The binder covered a largely helical surface of a DUF4351 domain-containing protein from the Cyanobacteriota/Melainabacteria group, where aromatic and aliphatic side chains lay among charged ones. All structures and outcomes described here were computed, and none was measured experimentally.

Target sequence: MATLKINPAKMKLIAGFVDVYLRLNAEEEILFKADIAQLEPEKEAVVMDIVTSWMEEGLRQGLQQGLQQGELAIVQLLLTQRIGTIPPELQEIVSQLSLAQLENLAKALLNFSSTEDLRNWLQQI

Starting design, a 72-residue minibinder with three helices: SLLGPILFAFLLAIRAAPASEDKKVGYARINDLVDKIKAAGSKEEKEQIAFDYFMEYLDYLEEQEEKRAANQ

The two are predicted to dock like this:
Amino acid sequence: MATLKINPAKMKLIAGFVDVYLRLNAEEEILFKADIAQLEPEKEAVVMDIVTSWMEEGLRQGLQQGLQQGELAIVQLLLTQRIGTIPPELQEIVSQLSLAQLENLAKALLNFSSTEDLRNWLQQI
Amino acid sequence: SLLGPILFAFLLAIRAAPASEDKKVGYARINDLVDKIKAAGSKEEKEQIAFDYFMEYLDYLEEQEEKRAANQ
């Protein structure tokens, strides 16, 4: 029988892993390198490669998400300036757009005169 | 892959271990784990082995904590 139960101590350690990952900085990088230096040299290199490759992918994904969120905020501000308060249903659709779609909307909104222009634009994508 | 997060969590568990002997056990297990991963044939097998090694170490740490508590 596979024992998949995770007791409170194991859960605390696993939860701490996520917290440390989110706070990675120069101090944590130093600690990580000190940790793996305790391994045999061949093993140290393998562990270094596996863990840093995973960390770099996580940073890349976080940057991509941050860029989308930043562009959304700008587009929302510009839409409000251009056509006033945006109906909640259209706002929800706009909030779900990709970075590329938001960039296209930012260009198109320069020609918007009303909420109907936004609605029509969103229908075409 | 899950290898990165599992190995990182394993290293954090070793760092948190209260006794130097417990840390030495952890490092020895990771050295052995790397050999097992190199021998494994698929990504999924490697991830399962790493997870099993990590859980075994957590069980070891729990047993050591129980022993310390029993001596109070």

Binder helix 1 laid F8, L11 and L12 against a hydrophobic patch that included target F17, F32, I36 and W54. Helix 2 covered the target from Q38 to V46, and helix 3 lay over target K10, L13 and I14. Each mutant was compared with the incumbent, the best design up to that point.

## Mutant 1: L11F

Binder L11, which rested on target F32 and I36, became phenylalanine. The mutation was predicted to weaken binding and was dropped. The ring also reached target D35, L39 and V47, but the binder shifted, suggesting that the extra bulk did not fit the original arrangement.

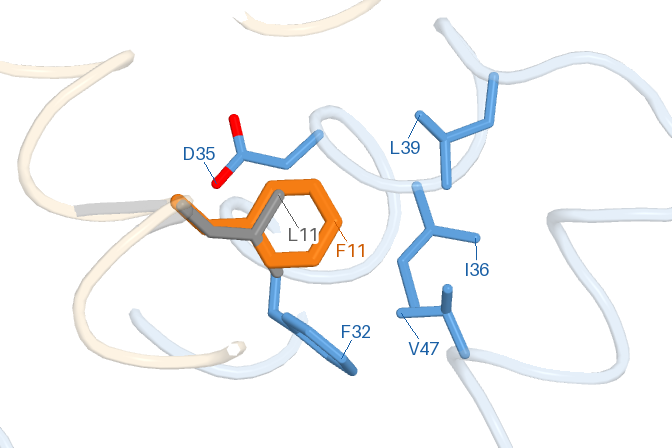
L11F near target F32, I36 and L39, with the old binder laid onto the new pose, the old side chain gray, the new one orange and target residues blue. Throughout, dashed lines are the polar contacts of just the one model drawn; the text counts only contacts that most of the models share.

## Mutant 2: F8Y

A hydroxyl was added to binder F8, which lay among target F17, V20, F32, V51, W54 and M55. This was predicted to be neutral, so phenylalanine stayed. Tyrosine gained a hydrogen bond to target E28 and contact with L22, perhaps offset by its loss of F17 and V20.

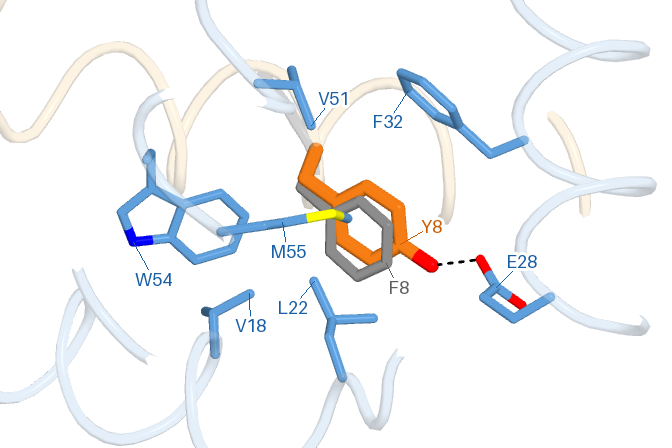
F8Y among target E28, F32 and W54, with the old binder laid onto the new pose.

## Mutant 3: R15Q/N31A/V34H

Binder R15 formed salt bridges with target E28 and D35, N31 hydrogen-bonded to the target E40 backbone, and V34 touched target K43 and V46. Replacing all three was strongly disfavored by the calculation. No reliable complex emerged, so the damage could not be traced to any one mutation.

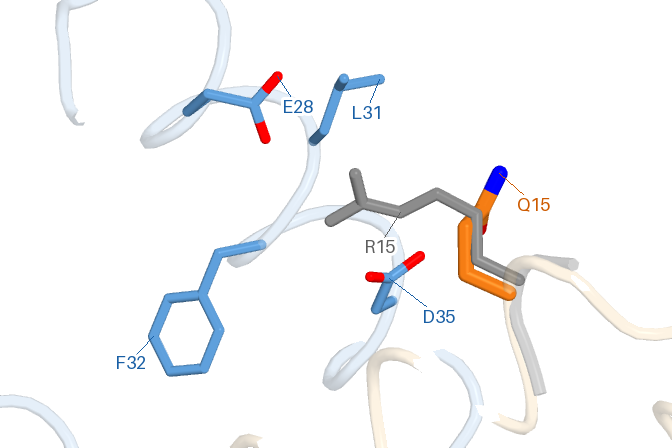
R15Q laid onto the incumbent's pose, beside target E28 and D35.

## Mutant 4: D59E

Binder D59, in helix 3, formed a salt bridge with target K10. Lengthening it to glutamate was expected to leave affinity about the same, and the incumbent stood. The bridge disappeared, which suggested that it had contributed little, as is common for exposed ion pairs.

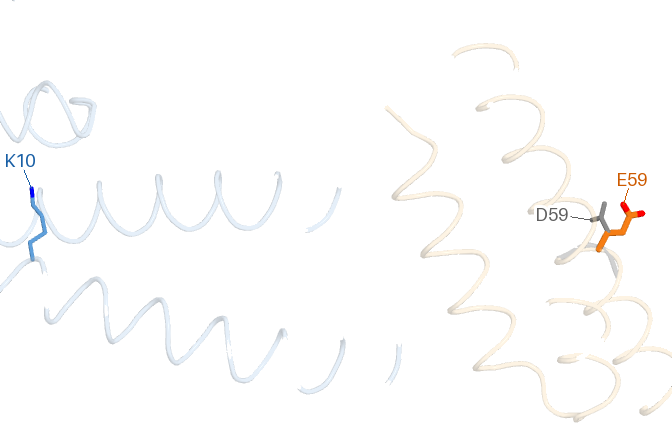
D59E and target K10.

## Mutant 5: R15W/Q48E/D59W

Tryptophans replaced binder R15, paired with target E28 and D35, and binder D59, paired with target K10; binder Q48, which had no lasting contact, became glutamate. The combination was predicted to strengthen binding and became the incumbent.

W15 lay against target L24, E28, F32 and D35, while E48 and W59 made no stable contact. The binder shifted, bringing its F8 and L12 onto target Y21. A broad indole ring plausibly covered this partly hydrophobic site better than arginine, although R15W was not tested alone.

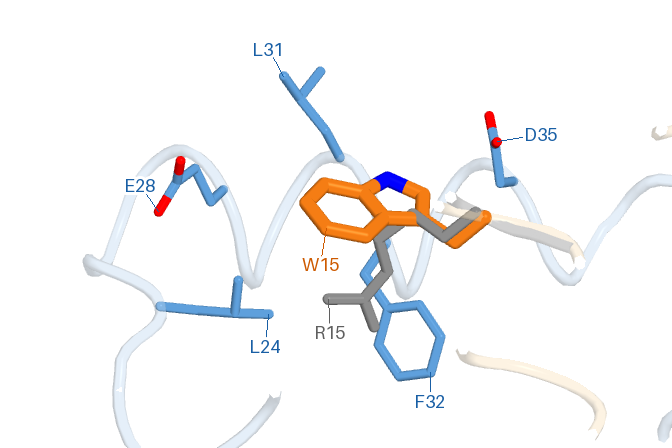
R15W near target L24, E28, F32 and D35, with the old binder laid onto the new pose.

## Mutant 6: A13Q/K23G/V34Q

In the new incumbent, A13 touched target F17, K23 paired with target D35, and V34 met target K43 and V46. These mutations were predicted to be severely deleterious, and the binder could not be placed with confidence. Polar groups at packing positions, or a helix loosened by glycine, may have been responsible.

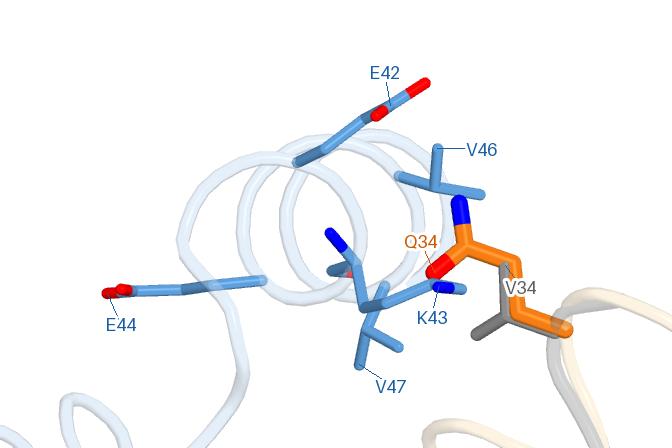
V34Q laid onto the incumbent's pose, near target K43 and V46.

## Mutant 7: S1V

The binder's N-terminal serine, which had no persistent partner, became valine. The calculation disfavored this change. Valine merely grazed target W54, and the contacts offered no clear explanation.

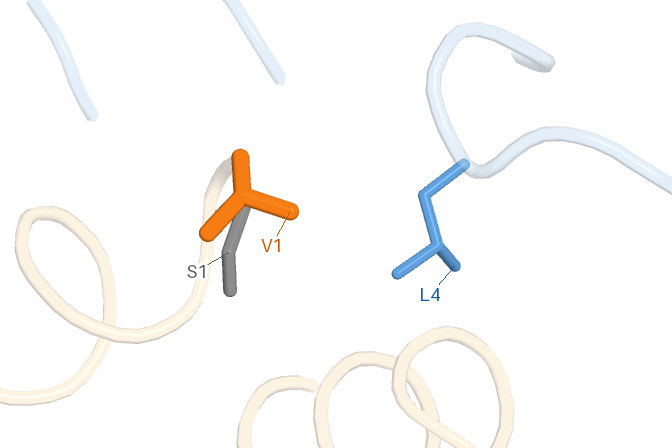
S1V and target L4.

## Mutant 8: P5L/L11M/W15A

Along binder helix 1, P5 touched target W54, L11 touched F32 and I36, and W15 covered L24, E28, F32 and D35. Mutating them together was expected to reduce affinity greatly. No dependable pose was found; removal of the indole was a plausible cause, but was not isolated.

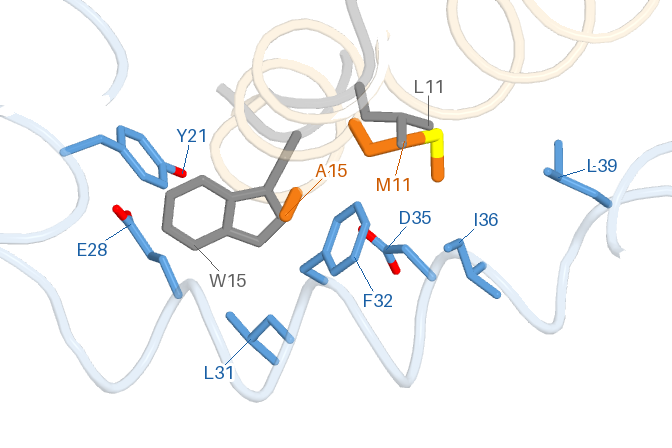
L11M and W15A near target E28, F32 and I36.

## Mutant 9: L12A/A13T/L58Q

Binder L12, A13 and L58 all bordered target F17, with L12 also reaching target Y21 and F32, and L58 target L13. The mutant was predicted to bind much more weakly. A12 retained only Y21, T13 scarcely met F17, and Q58 lost L13. Thinner hydrophobic coverage probably accounted for the decline.

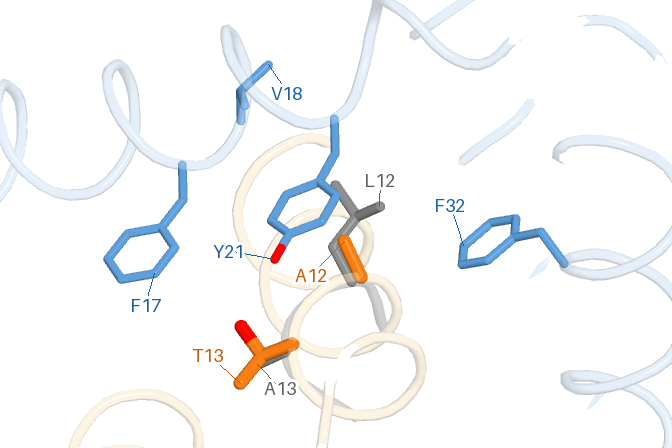
L12A and A13T beside target F17, Y21 and F32.

## Mutant 10: Y27I

Binder Y27, in helix 2, hydrogen-bonded to the target D35 backbone and touched I36, Q38 and L39. Isoleucine was expected to enhance affinity and was carried forward.

I27 kept only target Q38 and L39. Nearby, binder K23 settled against target D35, and binder W15 exchanged that residue for target L31. The smaller side chain may have let its neighbors fit better, outweighing the lost hydrogen bond.

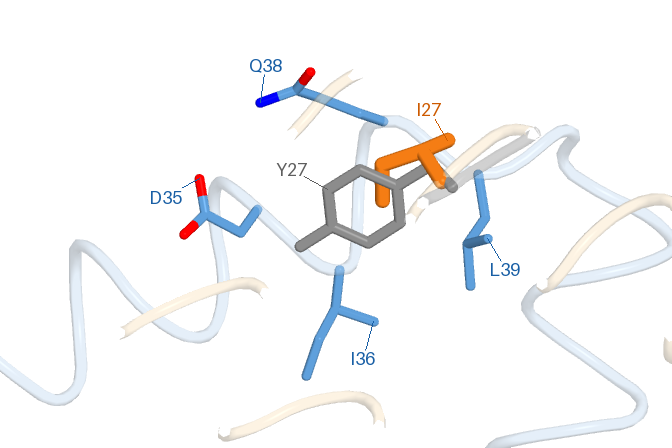
Y27I beside target D35, I36, Q38 and L39.

## Mutant 11: W15R/I27Y/W59D

Three binder residues reverted: W15, which covered target L24, E28, L31 and F32; I27, beside target Q38 and L39; and W59, without a steady partner. The calculation strongly disfavored the reversal. Arginine regained its salt bridges, but binder L12 lost target Y21 and F32. Since only Q48E remained, that mutation alone evidently could not supply the earlier gains.

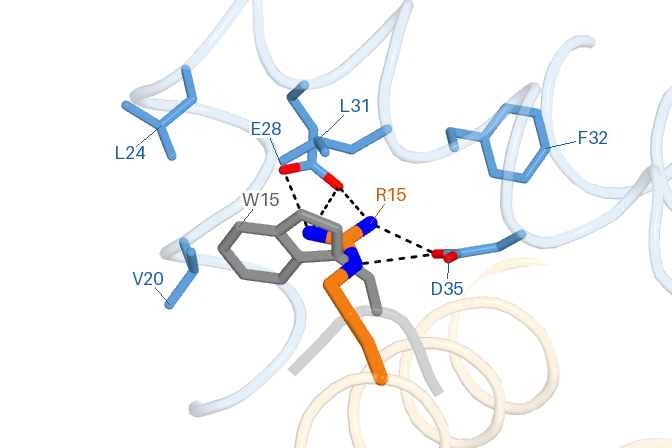
W15R near target E28, L31, F32 and D35.

## Mutant 12: L11V/L12E/E44Q

Binder L11 contacted target F32, I36 and V47, and L12 contacted target F17, Y21 and F32, whereas E44 only brushed target M1. The mutations were predicted to weaken binding sharply, leaving no well-defined complex. Burying a carboxylate among aromatic rings was a likely cost, though the shorter valine may also have mattered.

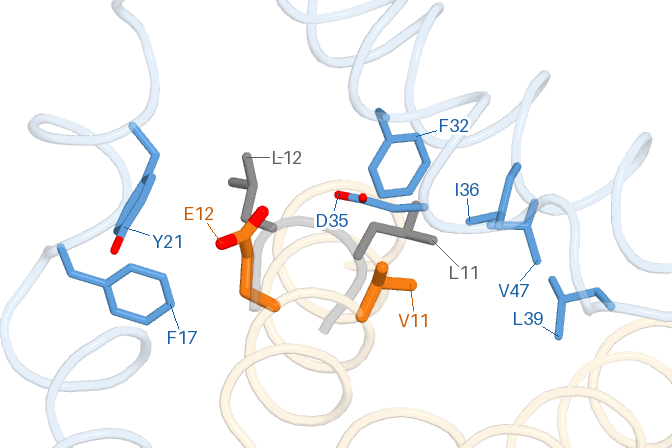
L12E and L11V near target F17, Y21, F32 and I36.

## Mutant 13: F8Y/I27F/L58F

Binder F8 sat among target Y21, F32, V51, W54 and M55; I27 met target Q38 and L39; and L58 met target L13 and F17. Enlarging all three was predicted to be highly deleterious. Y8 kept its partners and F27 added target D35, but F58 lost L13, and binder L12 and A13 left F17. F8Y had been neutral in the starting design, so crowding by the new rings seemed the likelier cause.

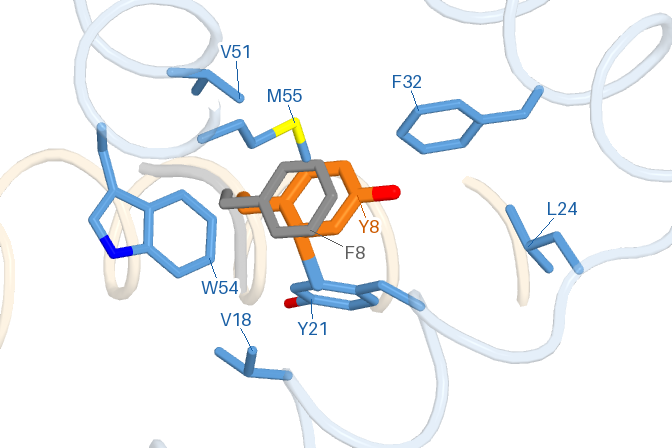
F8Y among target Y21, F32, V51 and W54.

## Mutant 14: P5L/W15A/N31S

Binder P5 rested on target W54, W15 covered the patch around target L31, and N31 bonded to the target E40 backbone. This mutant was expected to have far lower affinity. L5 added target I14 and S31 hydrogen-bonded to target E40 and K43, but A15 kept only F32. The new contacts apparently could not replace the indole, although the effects were not separated.

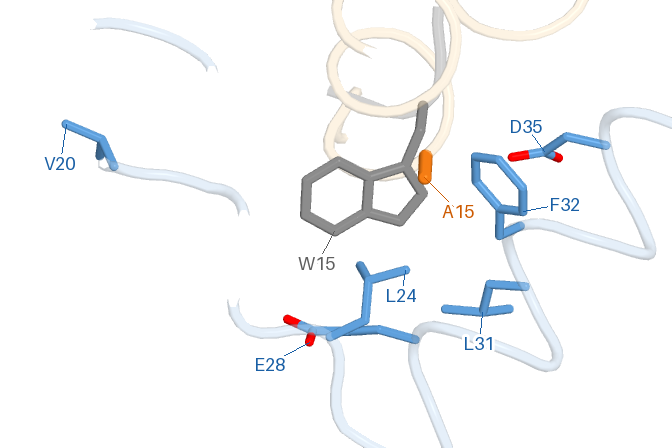
W15A near target L24, E28, L31 and F32.

## Mutant 15: I14F/I30M/K38E

Binder I14 skimmed target D35, I30 touched target L39, and K38 formed a salt bridge with target E42. The calculation heavily disfavored their replacements. F14 lay against D35 and M30 also reached target V47, but the bridge vanished and binder W15 lost target L31. Charge repulsion or added bulk could have been responsible.

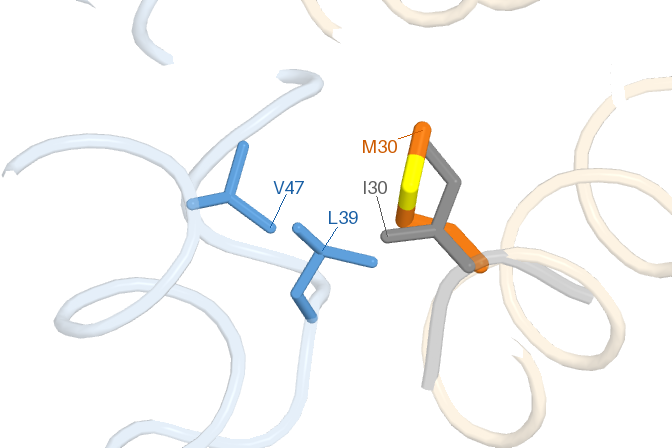
I30M beside target L39 and V47.

## Mutant 16: A13M/I30V/N31H

Binder A13 faced target F17, I30 faced L39, and N31 engaged E40 and K43. Together the mutations were predicted to be deleterious. All kept their partners, and histidine preserved the hydrogen bond to the E40 backbone. Binder L58 lost target F17, but the contacts otherwise explained little.

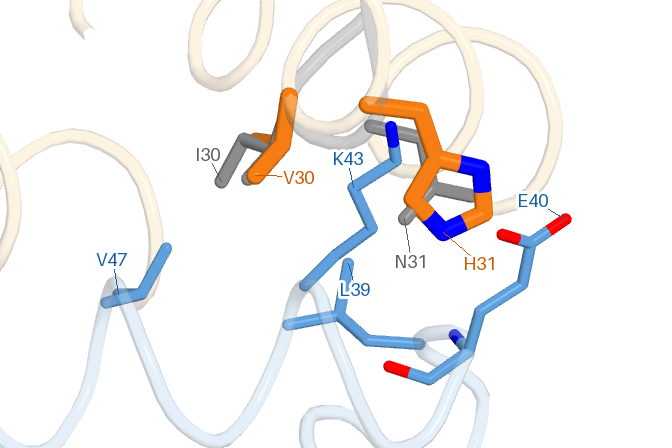
N31H and I30V near target L39, E40 and K43.

## Mutant 17: L2M/P5F/V34D

Binder L2 touched target M11, P5 touched W54, and V34 touched K43 and V46. Their substitution was expected to reduce affinity substantially, and no trustworthy pose resulted. Aspartate suits both helices and hydrophobic contacts poorly, while phenylalanine may have been too large at position 5.

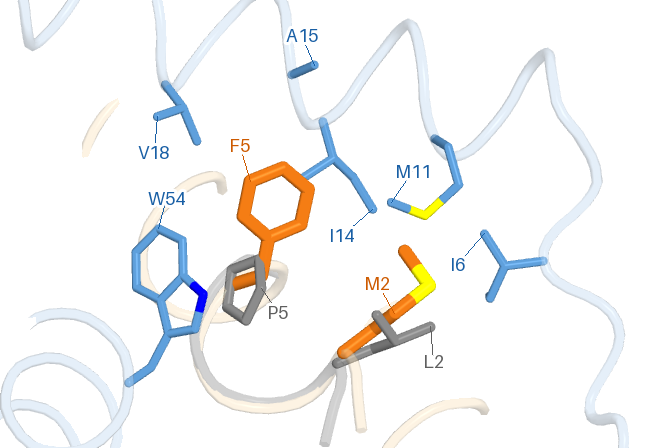
P5F and L2M laid onto the incumbent's pose, near target M11, I14 and W54.

## Mutant 18: M55S

Binder M55, in helix 3, leaned on target L13. Serine was predicted to be neutral and was not adopted. The contact disappeared without other changes, suggesting that it was dispensable while binder F54 and L58 still covered L13.

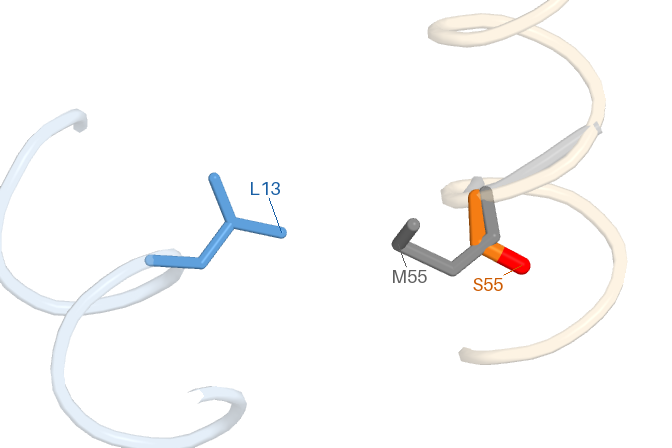
M55S and target L13.

## Mutant 19: G4S

Binder G4, in helix 1, lay just within reach of target I50, V51 and W54. Serine was predicted to weaken binding greatly. It pressed against I50 and W54 and even hydrogen-bonded to the I50 backbone. Glycine probably allowed a close approach between helices that even a small side chain disturbed.

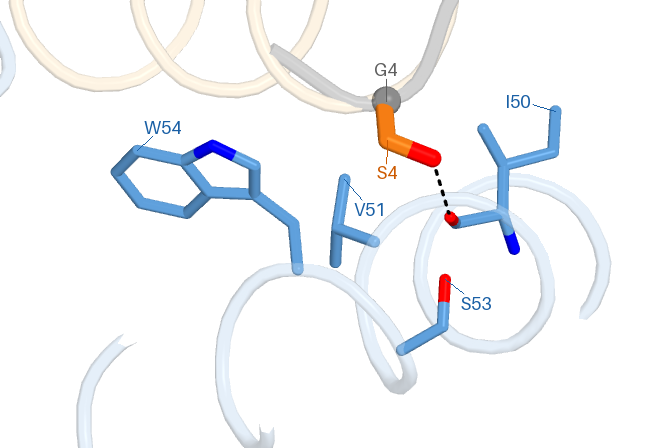
G4S beside target I50, V51, S53 and W54.

## The resulting design and its interface

The best design was mutant 10, which carried R15W/Y27I/Q48E/D59W. The calculation strongly favored it over the starting design and modelled its interface with confidence.

Final sequence: SLLGPILFAFLLAIWAAPASEDKKVGIARINDLVDKIKAAGSKEEKEEIAFDYFMEYLWYLEEQEEKRAANQ

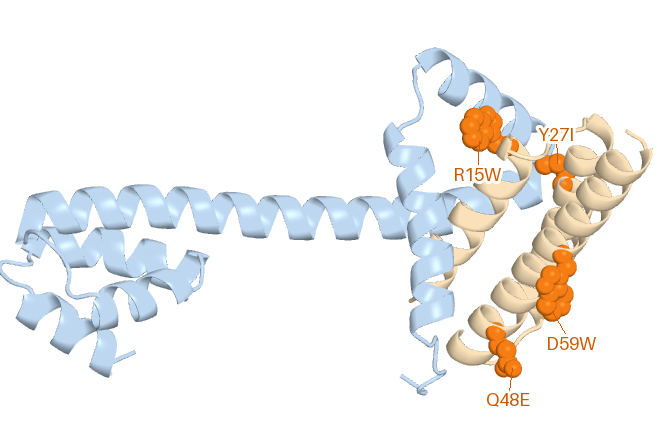
The final complex, with the target pale blue, the binder pale orange and side chains that differ from the start as orange spheres.

The predictions favored a closely fitted hydrophobic face on binder helix 1. F8, L11 and L12 surrounded target F32, and W15 extended the coverage to target L24 and L31. Tryptophan appeared preferable there to arginine or alanine, although it always changed alongside other residues. Single mutations supported glycine over serine at position 4 and leucine over phenylalanine at 11, while position 8 tolerated either phenylalanine or tyrosine in the starting design.

On binder helix 2, the predictions favored isoleucine over tyrosine at 27, against target Q38 and L39. Less direct evidence supported keeping the aliphatic I30 and V34, the hydrogen-bonding N31, and lysines at 23 and 38 opposite target D35 and E42. On helix 3, binder F54 and L58 covered target L13 and F17, whereas the contacts at binder positions 55 and 59 appeared expendable.

The changes to avoid, by these predictions, were added bulk at snug positions and combinations that shrank hydrophobic side chains or made them polar near target F17, F32 and V46. An extra hydrogen bond or salt bridge was no assurance of better predicted binding; the fit of the nonpolar surfaces appeared to matter more.